# Fitting a helical minibinder to a DUF5615 domain

The site considered here, on a bacterial DUF5615 domain-containing protein, posed a problem of mixed chemistry. Its strands and loops presented aromatic and aliphatic side chains beside charged ones, so a binder had to cover nonpolar surface without leaving buried polar groups short of partners.

Target sequence: MRIFADENIARSVVIGLRKAGHDVLHALDNMSGATDEQIMATAQKEDRVILTHDHDFGNVLRFPLHEHAGVFILRYRLSEPEHVFAILSSQLSQISFEQINNHVAVFQETEVRIFPLN

Starting minibinder, 72 residues: QLSLPALVRRVFAQIMEEGRRHASRETAERLYRLYERFGPKIDSASNSELIDMLDDLWDLARAIRRERRRRQ

Backbone model:
């Protein structure tokens, strides 16, 4: 899956997702000093799902949903990077592009919730 | 442009329409109570609160869709 990880995603999670075969850009690697608008425009242009915790989510939805691949918001109860990686990797293996394209997905340990409703 | 408040309103609208057509009286009352509680707050809510609203709406959507299936 092609992913753009926000700066609040732990580096170990990004590294783990890359080892699992995902194509992940991380905001901390090559976009130091970039505005949120530049980060969102890059994700749109490259058809990357945006991966983030919810603190910066409002800026991600400034762009129409029809113009990006999707937004993944992590709401796990336990925030340890090993926990986040293990659960997220498992949940991502069960999600198709058709489900997430042009949608917002909220990730919790129990399930992934996808909006707008189908 | 679809901001997070606008997404919440869109999901409310989706569920209000499904609820009107398919919800039990009890589930429709739960939906009405959530709308009364959340409606005035959508534009001033934090992003965390807005995501909590979406989670509550998801649970209601599942209930409505389960009720629809049981009647078919």
């Amino acid at each position: 899956m092609r992913i753009f990880a926000d700066e609040n995603i732990a580096r170990s999670v990004v590294i783990g997702l890359r080892k699992a075969g995902h194509d992940v850009l991380h905001a901390l690697d090559n976009m130091s000093g970039a505005t949120d608008e530049q980060i969102m425009a890059t994700a749109q242009k490259e058809d990357r799902v945006i991966l983030t915790h919810d603190h910066d989510f409002g800026n991600v939805l400034r762009f129409p949903l029809h113009e990006h691949a999707g937004v993944f918001i992590l709401r796990y109860r336990l925030s340890e990077p090993e926990h986040v990686f293990a659960i997220l990797s498992s949940q991502l293996s069960q999600i198709s592009f058709e489900q997430i394209n042009n949608h917002v997905a909220v990730f919790q340990e129990t399930e992934v919730r996808i909006f707008p409703l189908n | 442009q679809l901001s997070l408040p606008a997404l919440v309103r869109r999901v409310f609208a989706q569920i209000m329409e499904e609820g009107r057509r398919h919800a039990s009286r009890e589930t429709a009352e739960r939906l009405y109570r959530l709308y009364e509680r959340f409606g005035p707050k959508i534009d001033s809510a934090s992003n965390s609160e807005l995501i909590d609203m979406l989670d509550d709406l998801w649970d209601l959507a599942r209930a409505i869709r389960r009720e629809r299936r049981r009647r078919q």

All structures and binding effects described here were computed, not measured.

In the starting model, the binder's first helix laid Leu4 against target Phe57 and Leu61, while binder Leu7, Val11 and Ile15 ran along target Phe115, Pro116 and Leu117. Its third helix contributed nonpolar Ile51, Leu54 and Trp58, together with aspartates paired with target Arg75 and Arg113. Each step altered the best design so far, called the incumbent, and was judged against it.

## 1. Glutamine 1 to serine

Changing glutamine 1 to serine improved predicted binding. The glutamine, in the binder's opening loop, had no lasting partner, whereas serine rested against target Pro64. The shorter side chain may have settled there more readily. Ser1 was carried forward.

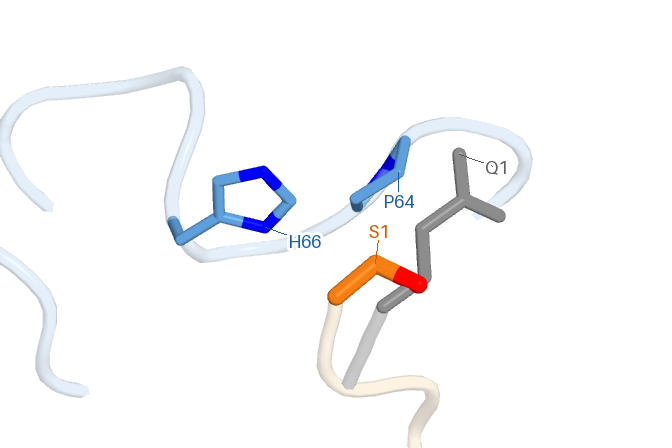
Glutamine 1 (gray) to serine (orange) beside target Pro64 and His66 (blue), with the old binder laid onto the new pose. Throughout, dashed lines are the polar contacts of just the one model drawn; the text follows the consensus of the predictions, so the two can differ.

## 2. Isoleucine 51 to valine

The computed effect of isoleucine 51 to valine was a large reduction in binding. From the third helix, isoleucine had touched target Ile73, Arg75 and Val106, but the variant could not be placed reliably on the target. Valine is one carbon smaller and, in this background, may have left the patch underfilled. The incumbent stood.

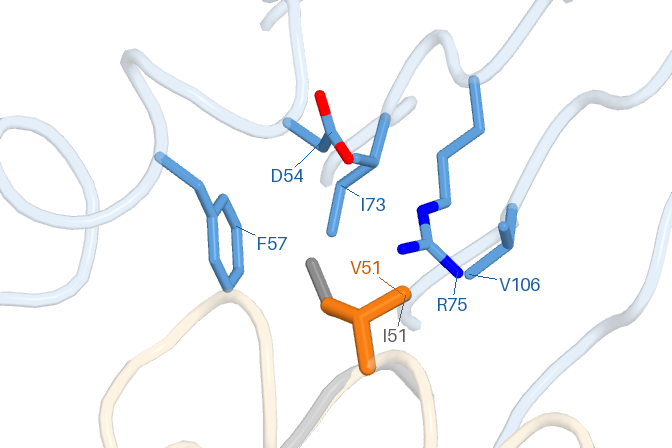
Isoleucine 51 to valine, overlaid on the earlier pose, with target Asp54, Phe57, Ile73, Arg75 and Val106.

## 3. Asparagine 47 to histidine

With asparagine 47 changed to histidine, interaction with the target was predicted to be strongly disfavoured. This third-helix asparagine had lain against target Phe57, and no dependable complex emerged without it. A rigid imidazole ring may have fitted poorly where a small amide had sat. Asn47 stayed.

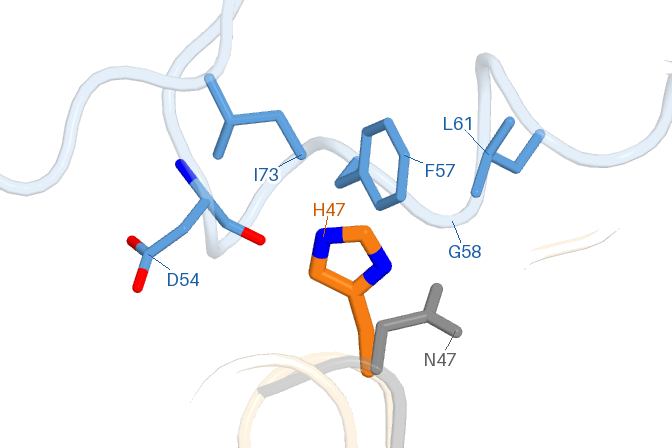
Asparagine 47 to histidine, overlaid on the earlier pose, with target Asp54, Phe57, Gly58, Leu61 and Ile73.

## 4. Leucine 4 to isoleucine

Predicted affinity for leucine 4 to isoleucine was severely compromised. Leucine, in the first helix, had met target Phe57 and Leu61, whereas the variant's placement was uncertain. The two residues are isomers, which pointed to shape as the cause: isoleucine branches nearer the backbone and sits less comfortably in a helix. The change was discarded.

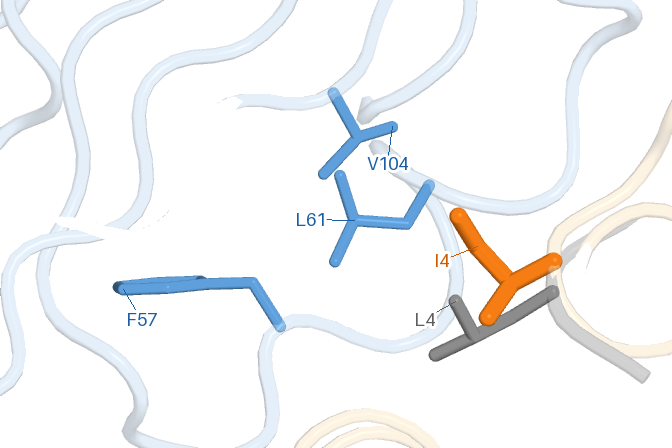
Leucine 4 to isoleucine, with target Phe57, Leu61 and Val104.

## 5. Leucine 54 to phenylalanine and arginine 62 to lysine

With leucine 54 changed to phenylalanine and arginine 62 to lysine, modelled affinity fell sharply. In the third helix, Leu54 had contacted target Phe115, while binder Arg62 had formed a salt bridge with target Glu111 near the like charge of target Arg113. The variant gave no trustworthy bound structure. One change added bulk and the other preserved charge, but this step could not separate their effects. Neither was kept.

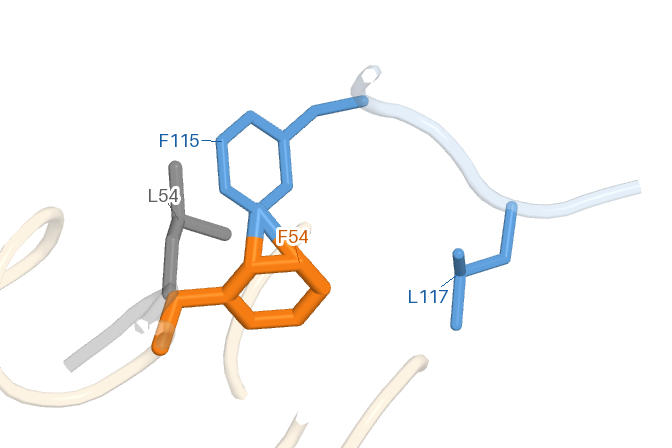
Leucine 54 to phenylalanine, with target Phe115 and Leu117.

## 6. Leucine 7 to methionine

Leucine 7 to methionine lost by a wide margin in predicted binding. This first-helix leucine had nestled among target Val104, Phe115 and Pro116, and its replacement left the docking unresolved. Methionine is also nonpolar, but its flexible, unbranched chain probably filled that space less well. Leu7 remained.

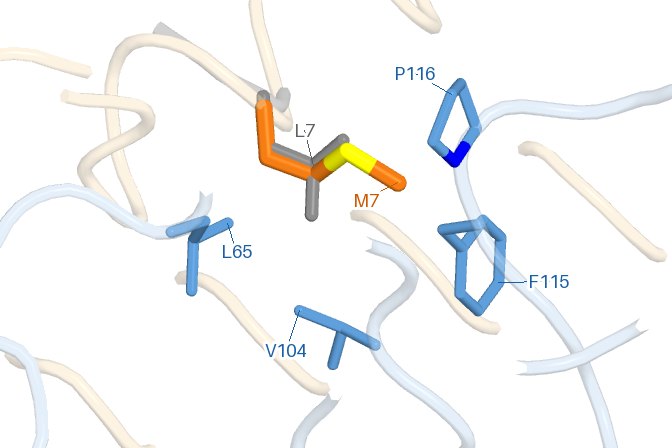
Leucine 7 to methionine, overlaid on the earlier pose, with target Leu65, Val104, Phe115 and Pro116.

## 7. Isoleucine 15 to valine

Changing isoleucine 15 to valine improved computed binding. Isoleucine, in the first helix, had pressed against target Leu117, which valine only grazed. Elsewhere, hydrogen bonds appeared between the backbone of binder Ser48 and target Arg75, and between binder Arg65 and target Asn118. Less bulk here may have let the binder seat better as a whole. Val15 joined the incumbent.

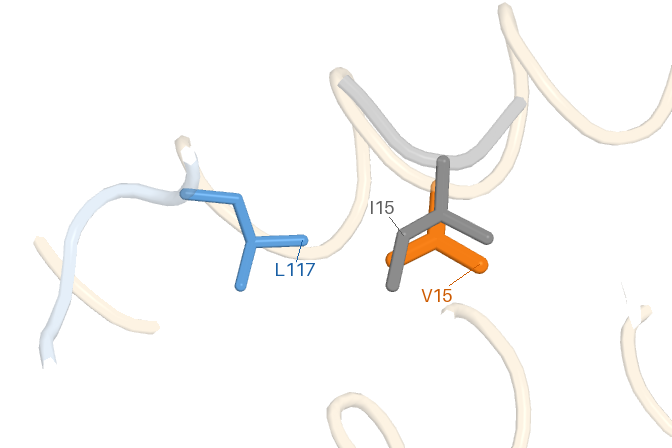
Isoleucine 15 to valine, with target Leu117.

## 8. Arginine 62 to glutamine

The predicted effect of arginine 62 to glutamine was an improvement in binding. The third helix gave up a salt bridge to target Glu111, and glutamine found no regular partner, so the contacts did not explain the gain. Relief of the repulsion from target Arg113, seen in the starting model, was one possibility. Gln62 was carried forward.

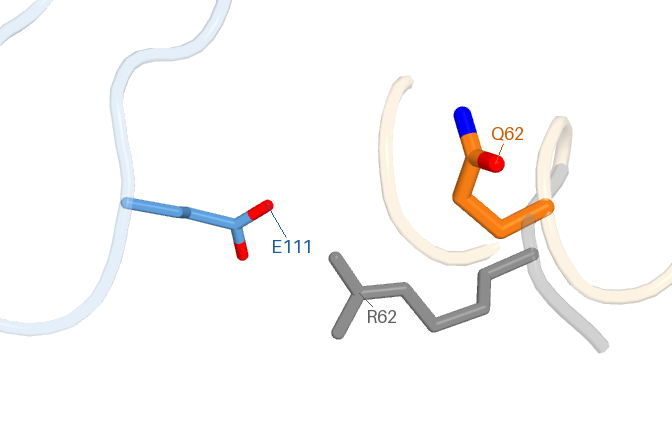
Arginine 62 to glutamine, with target Glu111.

## 9. Serine 1 to arginine and isoleucine 51 to tyrosine

With serine 1 changed to arginine and isoleucine 51 to tyrosine, the modelled interaction was heavily disfavoured. Binder residue 1 moved from target Pro64 to target Arg62. Tyrosine kept contact with target Ile73 and Arg75 but exchanged Val106 for Asp54.

Hydrogen bonds also vanished between binder Leu4 and target Leu61, binder Asn47 and target Gly58, and binder Asp55 and target Gln108. Such scattered losses suggested a shifted binder, caused by the bulky ring, the neighbouring positive charges or both. The incumbent was retained.

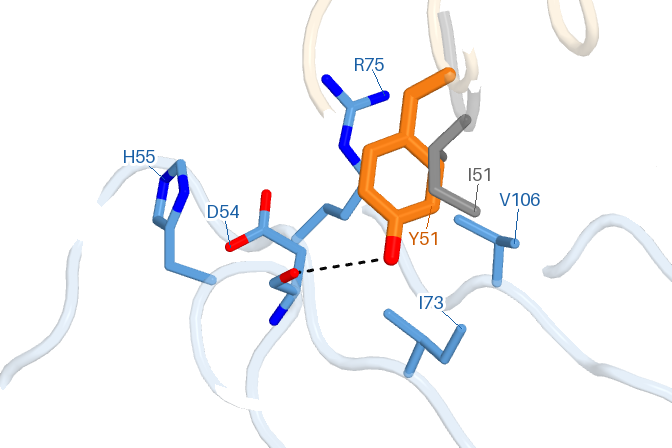
Isoleucine 51 to tyrosine, with target Asp54, His55, Ile73, Arg75 and Val106.

## 10. Leucine 54 to alanine

Computed affinity for leucine 54 to alanine was badly compromised. Leucine had reached target Phe115, while the variant had no convincing bound arrangement. A lone methyl group was probably too short to cover the aromatic ring. Leu54 was kept.

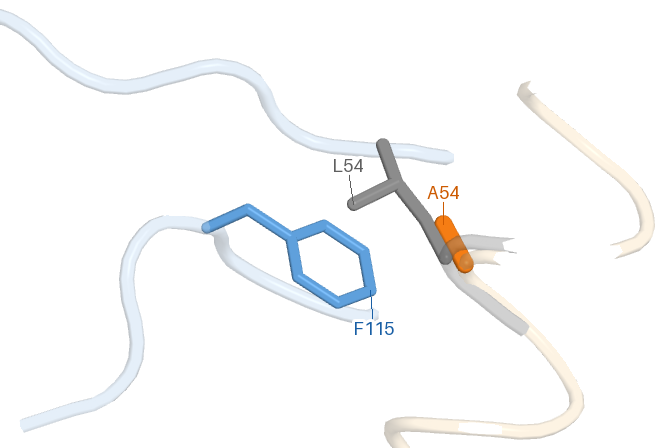
Leucine 54 to alanine, overlaid on the earlier pose, with target Phe115.

## 11. Serine 1 to tyrosine

With serine 1 changed to tyrosine, predicted affinity stayed about where it was. Both side chains lay against target Pro64, and a new contact between binder Gln14 and target Pro116 brought no evident benefit. The chain end apparently had room for a ring but little use for one. Ser1 remained.

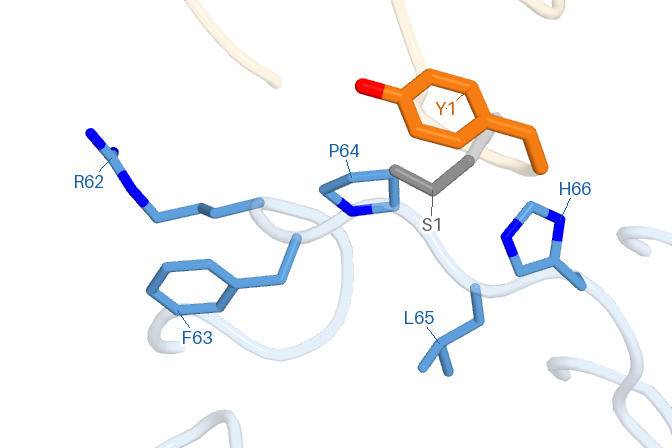
Serine 1 to tyrosine, with target Arg62, Phe63, Pro64, Leu65 and His66.

## 12. Valine 11 to tyrosine and glutamine 14 to glutamate

Valine 11 to tyrosine, paired with glutamine 14 to glutamate, was a heavy loser in predicted binding. In the first helix, Val11 had fitted against target Phe115, Pro116 and Leu117, and Gln14 had hydrogen-bonded to the backbone of that leucine. The variant could not be positioned with any assurance. Tyrosine may have crowded the site, or glutamate may have failed to replace the amide as a hydrogen-bond donor. Neither change was tested alone, and both were dropped.

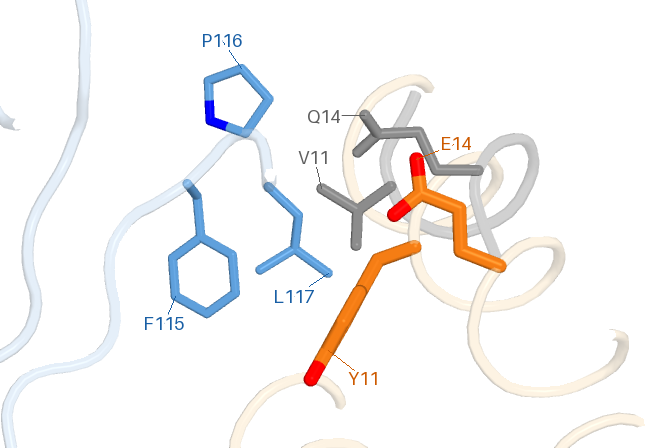
Valine 11 to tyrosine and glutamine 14 to glutamate, with target Phe115, Pro116 and Leu117.

## 13. Leucine 2 to arginine and arginine 10 to glutamine

Changing leucine 2 to arginine and arginine 10 to glutamine had essentially no effect on modelled binding. In the opening loop, leucine had brushed target Leu61, Phe63, Pro64 and Leu65, whereas arginine made a main-chain hydrogen bond with Leu65. In the first helix, Gln10 preserved the contact with target Pro116. A main-chain bond between binder Leu4 and target Leu61 was lost, perhaps cancelling the new one. The incumbent stood.

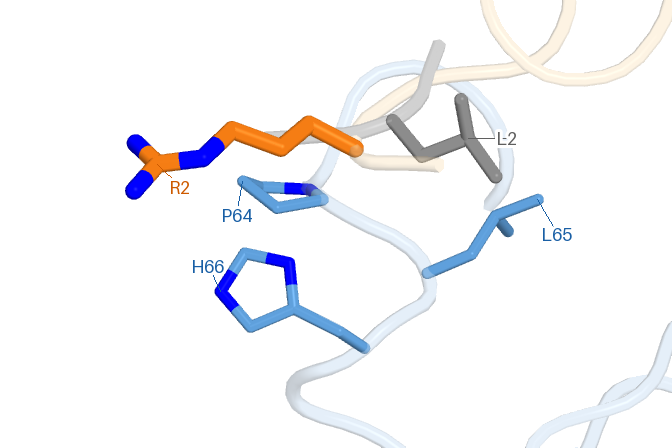
Leucine 2 to arginine, with target Pro64, Leu65 and His66.

## 14. Leucine 54 to phenylalanine

The computed effect of leucine 54 to phenylalanine, now made alone, was a large reduction in binding. Leucine's contact with target Phe115 again gave way to an ill-defined complex. This change could therefore have sufficed for the loss in step 5, although the background had since altered. Together with the alanine result, it suggested a space closely matched to leucine, which was retained.

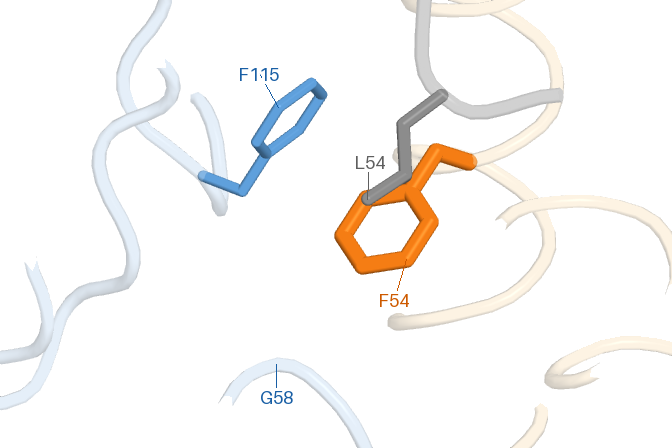
Leucine 54 to phenylalanine, with target Gly58 and Phe115.

## 15. Valine 15 to methionine

With valine 15 changed to methionine, interaction with the target was predicted to be disfavoured. Methionine restored fuller contact with target Leu117, much like the original isoleucine. Both larger residues thus fared worse than valine, implying that extra bulk here hindered the overall fit. Val15 stayed.

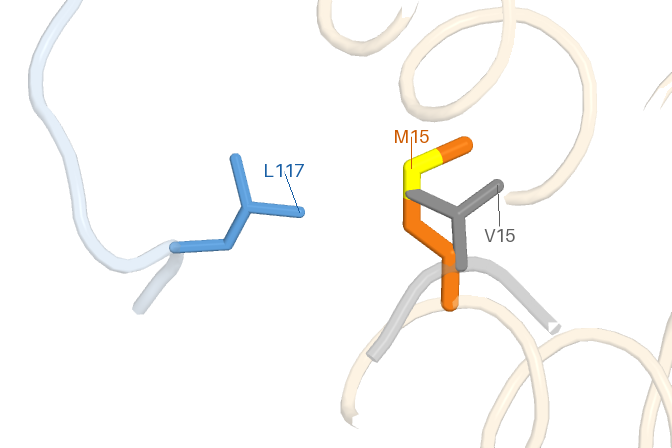
Valine 15 to methionine, with target Leu117.

## 16. Leucine 54 to lysine

Expected affinity for leucine 54 to lysine was greatly compromised. Leucine had offered target Phe115 a nonpolar partner, and no reliable binding geometry was found with lysine. Burying a charged amino group there would probably have carried a steep cost in lost hydration. The change was rejected.

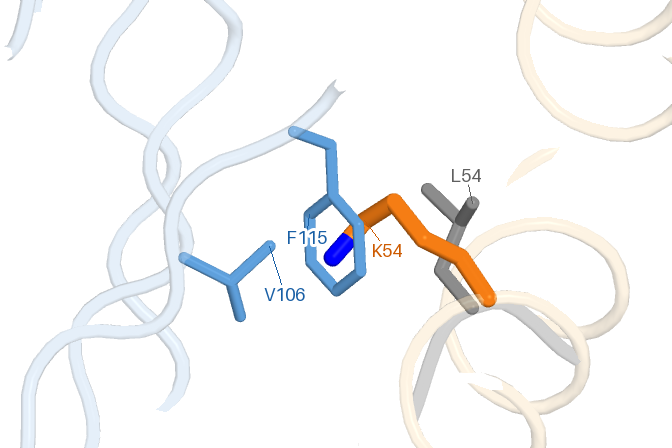
Leucine 54 to lysine, overlaid on the earlier pose, with target Val106 and Phe115.

## 17. Leucine 2 to phenylalanine and isoleucine 51 to valine

With leucine 2 changed to phenylalanine and isoleucine 51 to valine, predicted affinity rose. Where leucine had only skimmed the target, Phe2 settled against target Leu65 and Val104. Val51 kept target Arg75 and Val106 but traded Ile73 for Phe57, with which binder Leu4 also regained contact.

The same valine had fared very poorly in step 2. Phe2 may have compensated for it, but Val15 and Gln62 had also arrived in the meantime, so no single change could take the credit. Both new residues were kept.

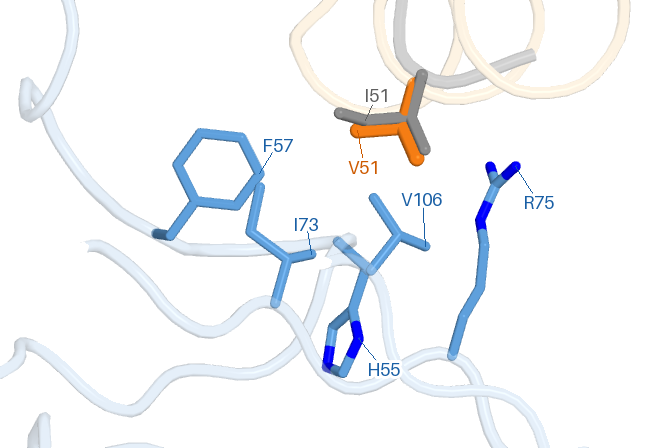
Isoleucine 51 to valine, with target His55, Phe57, Ile73, Arg75 and Val106.

## The resulting design

Best design overall: SFSLPALVRRVFAQVMEEGRRHASRETAERLYRLYERFGPKIDSASNSELVDMLDDLWDLAQAIRRERRRRQ

It combined glutamine 1 to serine, leucine 2 to phenylalanine, isoleucine 15 to valine, isoleucine 51 to valine and arginine 62 to glutamine. Its predicted binding was far better than that of the starting design, and its interface was modelled with confidence.

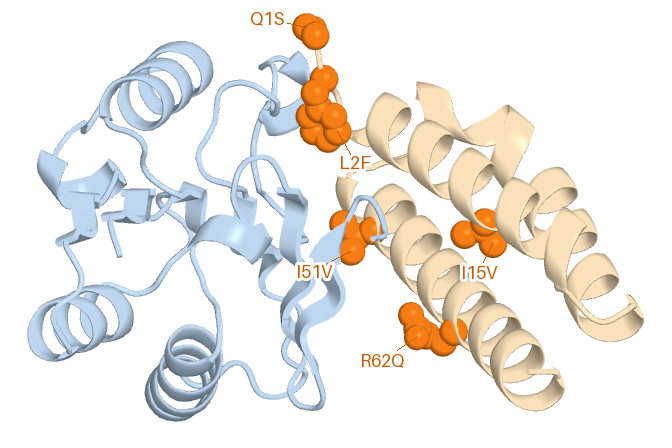
The final complex, with the target in pale blue, the binder in pale orange and the side chains that differ from the start as orange spheres.

## What this target wants from a binder

The predictions favoured a closely fitted nonpolar core: binder Leu4 against target Phe57 and Leu61, and binder Leu7, Val11, Leu54 and Trp58 around target Phe115. Binder position 51 suited a branched aliphatic residue, with valine succeeding only alongside other changes. At the edges, the models preferred a small valine at 15 and neutral glutamine over arginine at 62. They accepted serine or tyrosine at 1, and phenylalanine at 2 in company with Val51.

Polar contacts bordered this core. Binder Asp52, Asp55 and Asp59 between them paired with target Arg75 and Arg113, while binder Gln14, Asn47, Ser48 and Arg65 supplied hydrogen bonds. The aspartates, Ser48, Trp58 and Arg65 were never varied, so their value was inferred from the modelled structure alone.

The predictions argued against shrinking, enlarging or charging binder Leu54, reshaping Leu4 or Leu7, placing histidine at 47 and adding bulk at 15. Tyrosine at 11 or 51, glutamate at 14 and arginine at 1 were also suspect, though each was tried only in a pair. Overall, the models favoured side chains of matching shape over those that simply offered more nonpolar surface.